A minibinder against Alteromonas TusD

A phenylalanine on a helix of TusD, a sulfurtransferase complex subunit from Alteromonas, lies at the heart of the site, where the first and third helices of a 63-residue minibinder both meet it.

Target sequence: MKTVSCLITSSPEHALRMQEALFTLRTFLSAGHAINNVFFYQAGCANANGYLHVPSDEFNANTAWREFSLEFNIPLLVCVSSAEKRGVIDTALSHEYEANGYNLHQPFEQVGIGEFFTRLHDADKLVQF

Starting binder: MSKERVKALLKLFASYPGQTEEIKKYLKRIFGKEIEEFDDDELTRAFDIFLRFIERKQAEELQ

In silico complex, binder last:
């Protein structure tokens, strides 16, 4: 068994890339490996936007990541500084900025990059999409 | 904290064995010191530089 950290830097607009990521992670799990987190960084933070909408018969990256996380109990970690710059905010940040709402919901969690480094230190391998 | 982050970045570089010494030399040129001496802000910046470096190398391999 190997432990894998996953880094997502691609926008959800790259639907085939996100589908490739999810397929790759499921393949690792089927082979008996562990995934200790999926970390969304830079443009990848848009995957955590709960307002992401597509027609019901099309791939929705936000929904797909949420379902994956809940199915396998894998943390979805979102870089707080990258997310803030891209308008992806949780309840705490919404309150601080006196915004009219928030768009980051569980199981996505905003964290500092230090949390990702801790997960990566504990992992055997990194994959990036 | 910084020691753990240094180890994480060194482990990351080792995942790209053909590039490890090149990226270490590049970071040393930019920061003027070894990665073991980087503070947390420098480590974050080094991580960003590393990501761009790897993206460029992957693009070159596809050409």
């Amino acid at each position: 068994m190997k432990t894998v950290s996953c880094l997502i830097t691609s926008s959800p607009e790259h639907a085939l890339r996100m589908q490739e990521a999810l397929f790759t992670l499921r393949t690792f799990l089927s082979a008996g490996h562990a995934i200790n987190n999926v970390f969304f960084y830079q443009a990848g933070c848009a995957n955590a936007n709960g307002y992401l909408h597509v027609p019901s018969d099309e791939f929705n990256a936000n929904t797909a990541w949420r379902e994956f996380s809940l199915e396998f109990n894998i943390p979805l970690l979102v870089c707080v500084s990258s997310a803030e710059k891209r308008g992806v905010i949780d309840t705490a940040l919404s309150h601080e900025y006196e915004a009219n709402g928030y768009n980051l919901h569980q199981p996505f969690e905003q964290v500092g990059i230090g949390e990702f480094f801790t997960r990566l230190h504990d992992a055997d391998k990194l994959v990036q999409f | 904290m910084s020691k753990e982050r240094v180890k994480a970045l060194l482990k990351l570089f080792a995942s790209y064995p053909g590039q490890t010494e090149e990226i270490k030399k590049y970071l040393k040129r930019i920061f003027g010191k070894e990665i073991e001496e980087f503070d947390d802000d420098e480590l974050t910046r080094a991580f960003d530089i590393f990501l761009r470096f790897i993206e460029r190398k992957q693009a070159e391999e596809l050409q």

That residue is target Phe117. From binder helix 1, Arg5, Ala8 and Leu9 rest against it, Lys7 and Lys11 meet target His121, and Leu12 reaches target Leu120 and Leu126. From helix 3, Thr44 touches target Ile113, while Phe47, Asp48 and Leu51 gather around target Tyr41.

Every structure here, and every gain, loss or tie in binding, is computed rather than measured. Each trial mutates the reference, meaning the best binder so far.

Trial 1. Given p.Glu4Val + p.Ile54Lys, binding is expected to improve. In helix 1, Glu4 only grazes target Thr118 and His121, whereas valine settles against the histidine. In helix 3, Ile54 has no lasting contact, but the longer, polar lysine hydrogen-bonds to target Gln128. Either could account for the gain, and both are carried forward.

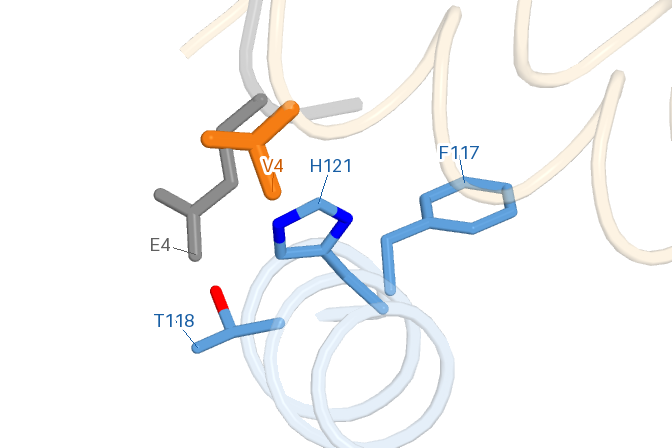
Mutation p.Glu4Val, with the old side chain in gray, the new one in orange, and target Phe117, Thr118 and His121 in blue. Each close-up shows one of several predicted models, with close polar atoms joined by dashes; the text counts only contacts that most of the models share.

Trial 2. In comparison to the reference, the binder carrying p.Phe47Leu shows a predicted gain in affinity. Leucine gives up target Ile113 but keeps Tyr41, Phe116 and Phe117, and binder Lys11 gains a hydrogen bond to the backbone of target Leu120. A smaller hydrophobic group may let the binder sit better against these aromatic rings. The mutation is kept.

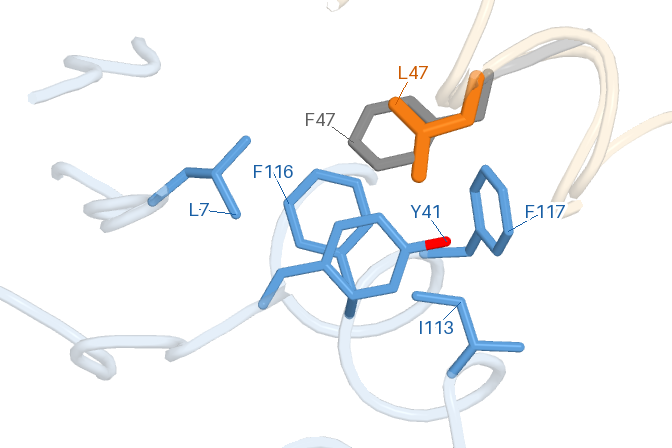
Mutation p.Phe47Leu among target Tyr41, Ile113, Phe116 and Phe117.

Trial 3. The pair p.Lys7Arg + p.Asp48Trp is predicted to reduce affinity sharply. In the reference, Lys7 leans on target His121 and Asp48 hydrogen-bonds to target Tyr41 and Gln42. The variant cannot be placed reliably on the target. Trading a small carboxylate for a bulky indole is a plausible cause, though the arginine may contribute, and neither is kept.

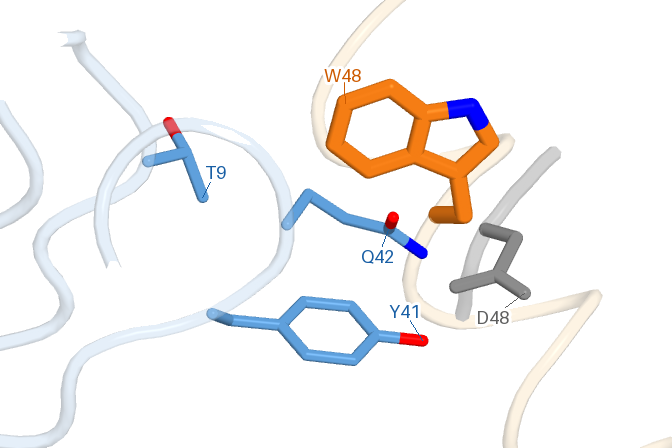
Mutation p.Asp48Trp near target Thr9, Tyr41 and Gln42.

Trial 4. The pair p.Leu9Glu + p.Lys11Tyr renders modelled binding far weaker, leaving no trustworthy bound structure. Glutamate puts a charge where Leu9 covers target Phe117. Tyrosine removes the amine with which Lys11 bonds to the backbone of target Leu120, His121 and Ala123. Either could be damaging, and the reference stands.

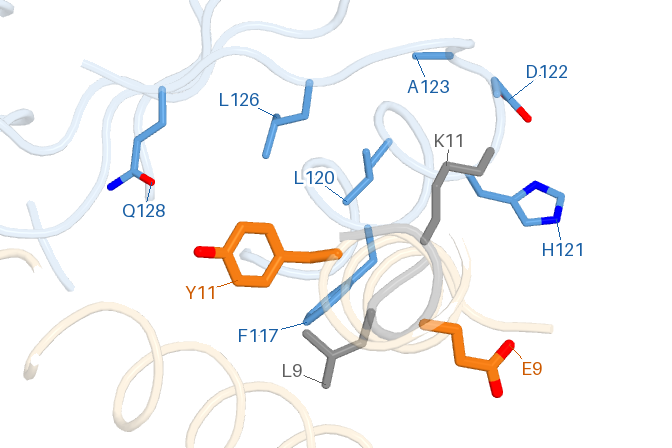
Mutations p.Leu9Glu + p.Lys11Tyr with target Phe117, Leu120, His121 and Ala123.

Trial 5. With p.Leu12Val, the expectation is improved binding. Leu12 by now touches only target Leu126, while valine meets both Phe116 and Leu126. Binder Ser15 also comes to rest on target Leu126, suggesting that the shorter side chain lets helix 1 fit more closely. Valine enters the reference.

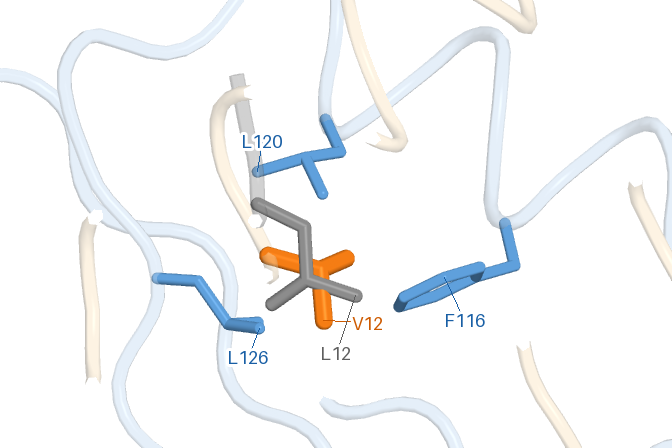
Mutation p.Leu12Val facing target Phe116, Leu120 and Leu126.

Trial 6. Against the reference, the binder with p.Val12Leu + p.Tyr16Glu shows a computed loss of affinity. Position 12 loses target Phe116 and binder Ser15 leaves target Leu126, although binder Leu47 picks up target Ile113. Loop position 16 makes no stable contact as either residue, so the returning leucine is the likelier cause. Both mutations are dropped.

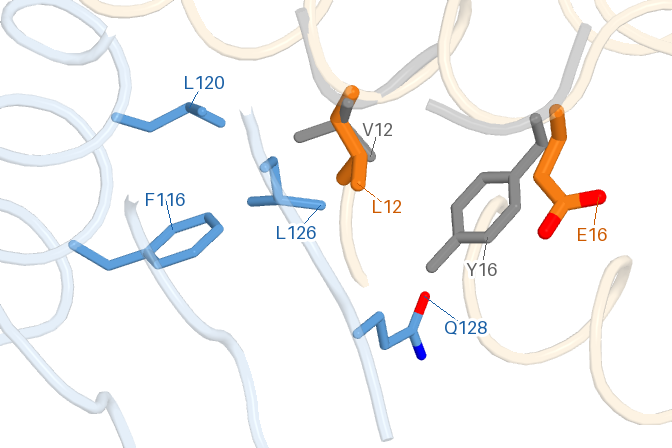
Mutations p.Val12Leu + p.Tyr16Glu with target Phe116, Leu120, Leu126 and Gln128.

Trial 7. Together, p.Lys11Asn + p.Leu51Met are predicted to cut affinity severely, and no dependable complex emerges. Asparagine is probably too short to reach the target backbone as Lys11 does, while methionine replaces the leucine lying against target Tyr41 with a more flexible chain. Their effects cannot be separated, and the reference is unchanged.

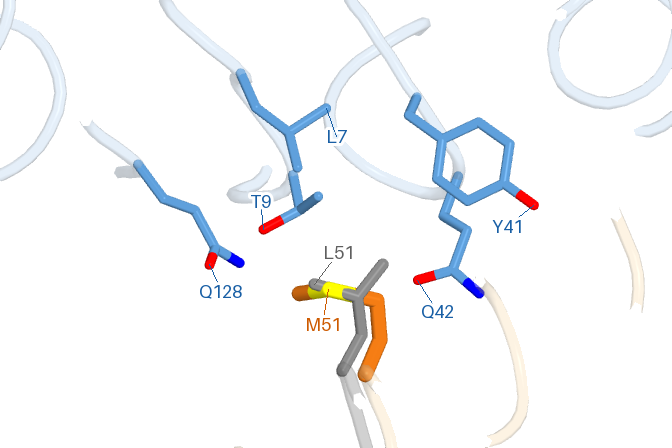
Mutation p.Leu51Met near target Leu7, Thr9 and Tyr41.

Trial 8. The mutation p.Ala8Ser makes the binder more potent in the model. Alanine sits against target Phe117, Leu120 and His121. Serine still nestles against Phe117 and Leu120 and adds hydrogen bonds to the backbone of Phe117 and His121. Its hydroxyl seems small enough to supply a polar partner in a tight space, and it is retained.

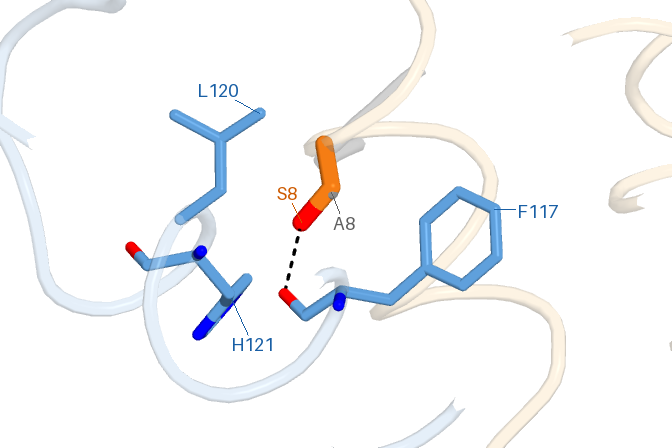
Mutation p.Ala8Ser beside target Phe117, Leu120 and His121.

Trial 9. Given p.Phe50Asn, binding is expected to be greatly diminished. Phe50, in helix 3, has no persistent contact with the target, yet the variant has no convincing bound arrangement. The contacts do not explain this, though the ring may support the binder's own fold. Phenylalanine stays.

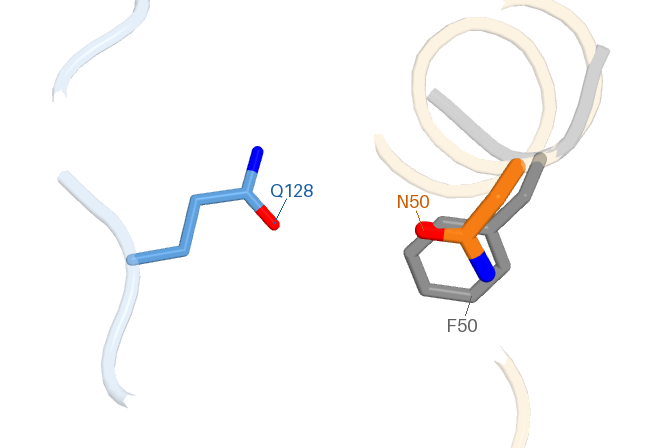
Mutation p.Phe50Asn with target Gln128.

Trial 10. Relative to the reference, the binder carrying p.Ser15Phe shows a large predicted loss of affinity. Serine lies against target Leu126, but phenylalanine hardly brushes it, and binder Leu51 loses its contact with target Thr9. The ring may be too big for the gap and so shift the binder. It is not adopted.

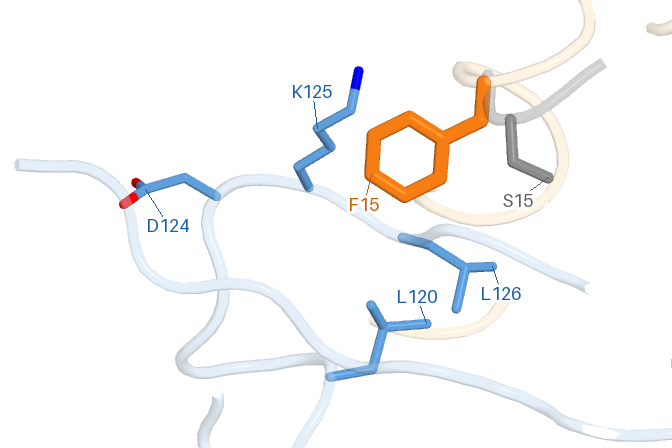
Mutation p.Ser15Phe near target Leu120, Asp124, Lys125 and Leu126.

Trial 11. The pair p.Leu43Phe + p.Asp48Glu is predicted to lower affinity steeply, with the variant's placement left uncertain. Leu43, in helix 3, only skims target Phe117, and a ring there could crowd its neighbours. Glutamate keeps the charge of Asp48, but its extra length may spoil the hydrogen bonds to target Tyr41 and Gln42. Neither is carried forward.

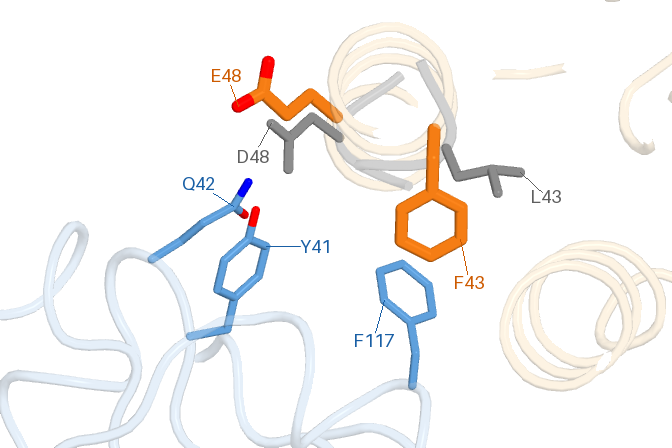
Mutations p.Leu43Phe + p.Asp48Glu with target Tyr41, Gln42 and Phe117.

Trial 12. The pair p.Val4Asn + p.Lys54Gln renders computed binding weaker. Asparagine stays against target His121 and adds a hydrogen bond to it. Glutamine keeps the hydrogen bond to target Gln128 but loses the packing that lysine has there. That loss, or the cost of stripping water from asparagine, may outweigh the new bond. Val4 and Lys54 remain.

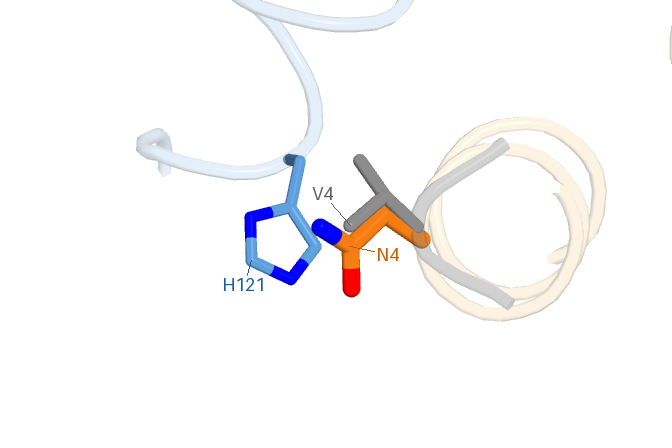
Mutation p.Val4Asn beside target His121.

Trial 13. With p.Ser8Leu + p.Lys11Ile, much poorer binding is expected, and the model finds no reliable way to seat the binder. Ser8 and Lys11 both hydrogen-bond to the target backbone around His121, which hydrocarbon side chains cannot do. Leucine may also be too large for position 8. Both are discarded.

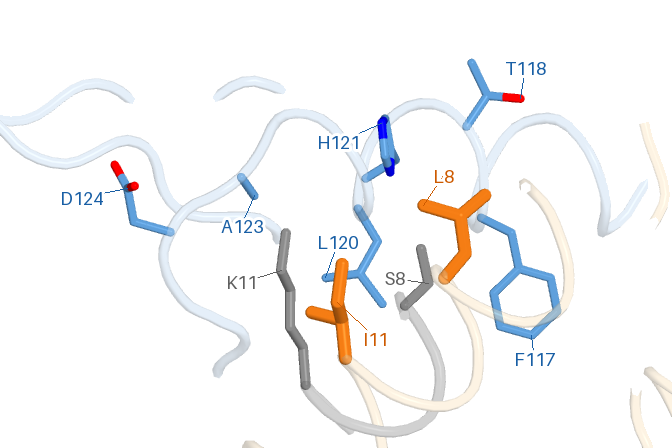
Mutations p.Ser8Leu + p.Lys11Ile with target Phe117, Leu120, His121 and Ala123.

Trial 14. Compared with the reference, the binder bearing p.Ser15Thr + p.Phe38Met shows a modelled gain in affinity. Threonine touches target Leu126 as serine does, and its added methyl may suit that nonpolar neighbour. Loop position 38 has no settled target contact before or after. The contacts do not reveal which mutation helps, and both join the reference.

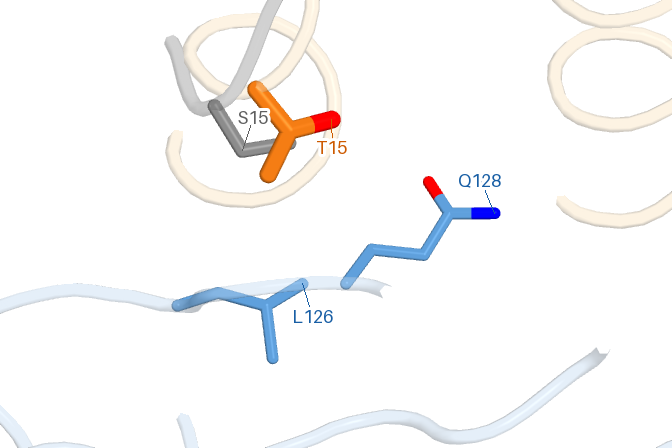
Mutation p.Ser15Thr near target Leu126 and Gln128.

Trial 15. On its own, p.Lys11Arg is predicted to reduce affinity greatly. Arginine keeps the bonds to the backbone of target Leu120 and Ala123 and newly touches Asp124, but loses the bond to His121. Since the charge is the same, shape probably matters: a compact amine may fit the carbonyls at the end of the target helix better than a flat guanidinium group. Lysine stays.

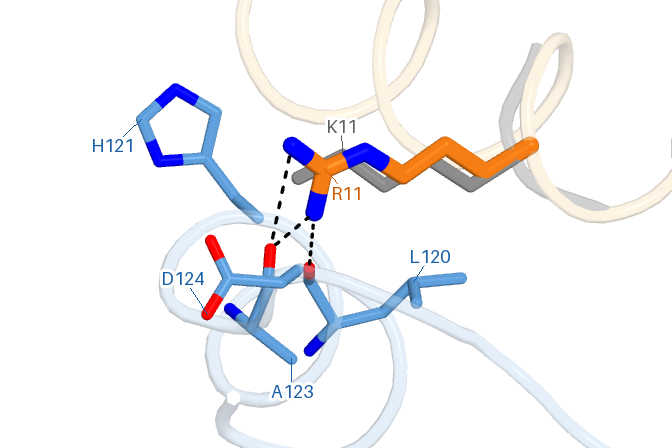
Mutation p.Lys11Arg with target Leu120, His121, Ala123 and Asp124.

Trial 16. The mutation p.Arg5Tyr leaves predicted binding about as strong as before. Both side chains lie on target Phe117, and tyrosine also reaches Gly114 without evident benefit. An arginine stem and an aromatic ring seem to cover this surface similarly well. The reference keeps Arg5.

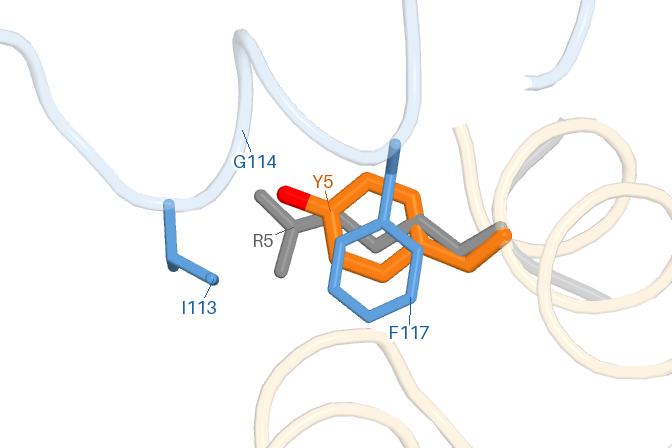
Mutation p.Arg5Tyr beside target Ile113, Gly114 and Phe117.

Trial 17. Given p.Leu43Asn + p.Leu47Ile, binding is expected to fall markedly, and no credible complex is obtained. Leu47 fits against target Tyr41, Phe116 and Phe117, where isoleucine's earlier branching may be awkward. Leu43 scarcely meets the target, so a polar residue there may instead unsettle the binder itself. Neither mutation is isolated, and neither is kept.

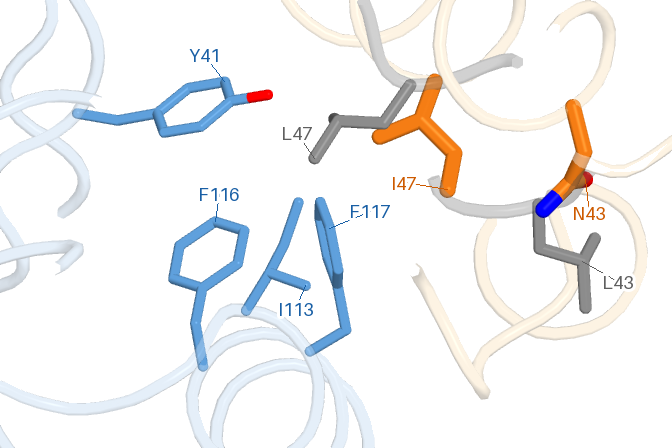
Mutations p.Leu43Asn + p.Leu47Ile among target Tyr41, Ile113, Phe116 and Phe117.

The best design overall comes from trial 14 and is predicted to bind far better than the starting binder, with a confidently modelled interface. It carries p.Glu4Val + p.Ala8Ser + p.Leu12Val + p.Ser15Thr + p.Phe38Met + p.Phe47Leu + p.Ile54Lys.

Final binder: MSKVRVKSLLKVFATYPGQTEEIKKYLKRIFGKEIEEMDDDELTRALDIFLRFKERKQAEELQ

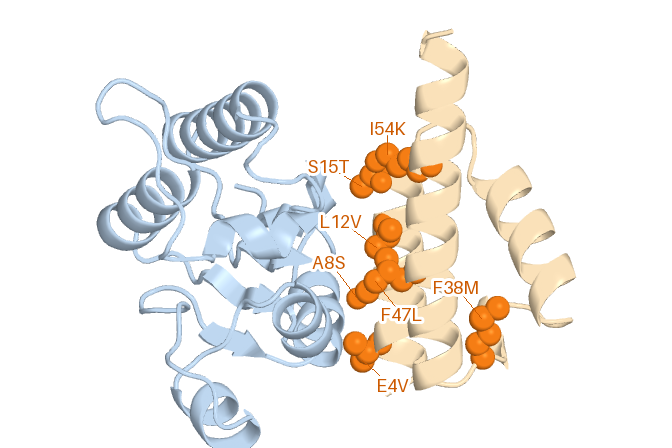
The whole final complex, with the target in pale blue, the binder in pale orange and the side chains that differ from the start as orange spheres.

The predictions favor a binder that combines hydrogen bonds to the target's backbone with modestly sized side chains on its hydrophobic face. On binder helix 1, that means serine at 8 and lysine at 11 for the backbone between target Phe117 and Ala123, valine at 12 for target Phe116 and Leu126, and a small residue such as threonine at 15. Position 5 covers target Phe117 with either arginine or tyrosine. On helix 3, leucine at 47 suits the target's aromatic cluster. With evidence only from paired mutations, the predictions also favor binder Val4 on target His121, Asp48 and Leu51 at target Tyr41, and Lys54 at target Gln128.

They disfavor replacing binder Lys11, even with arginine, placing a large ring at 15, and using the bulkier leucine at 12 or phenylalanine at 47. They also argue against making Phe50, and possibly Leu43, polar, however little these binder residues touch the target.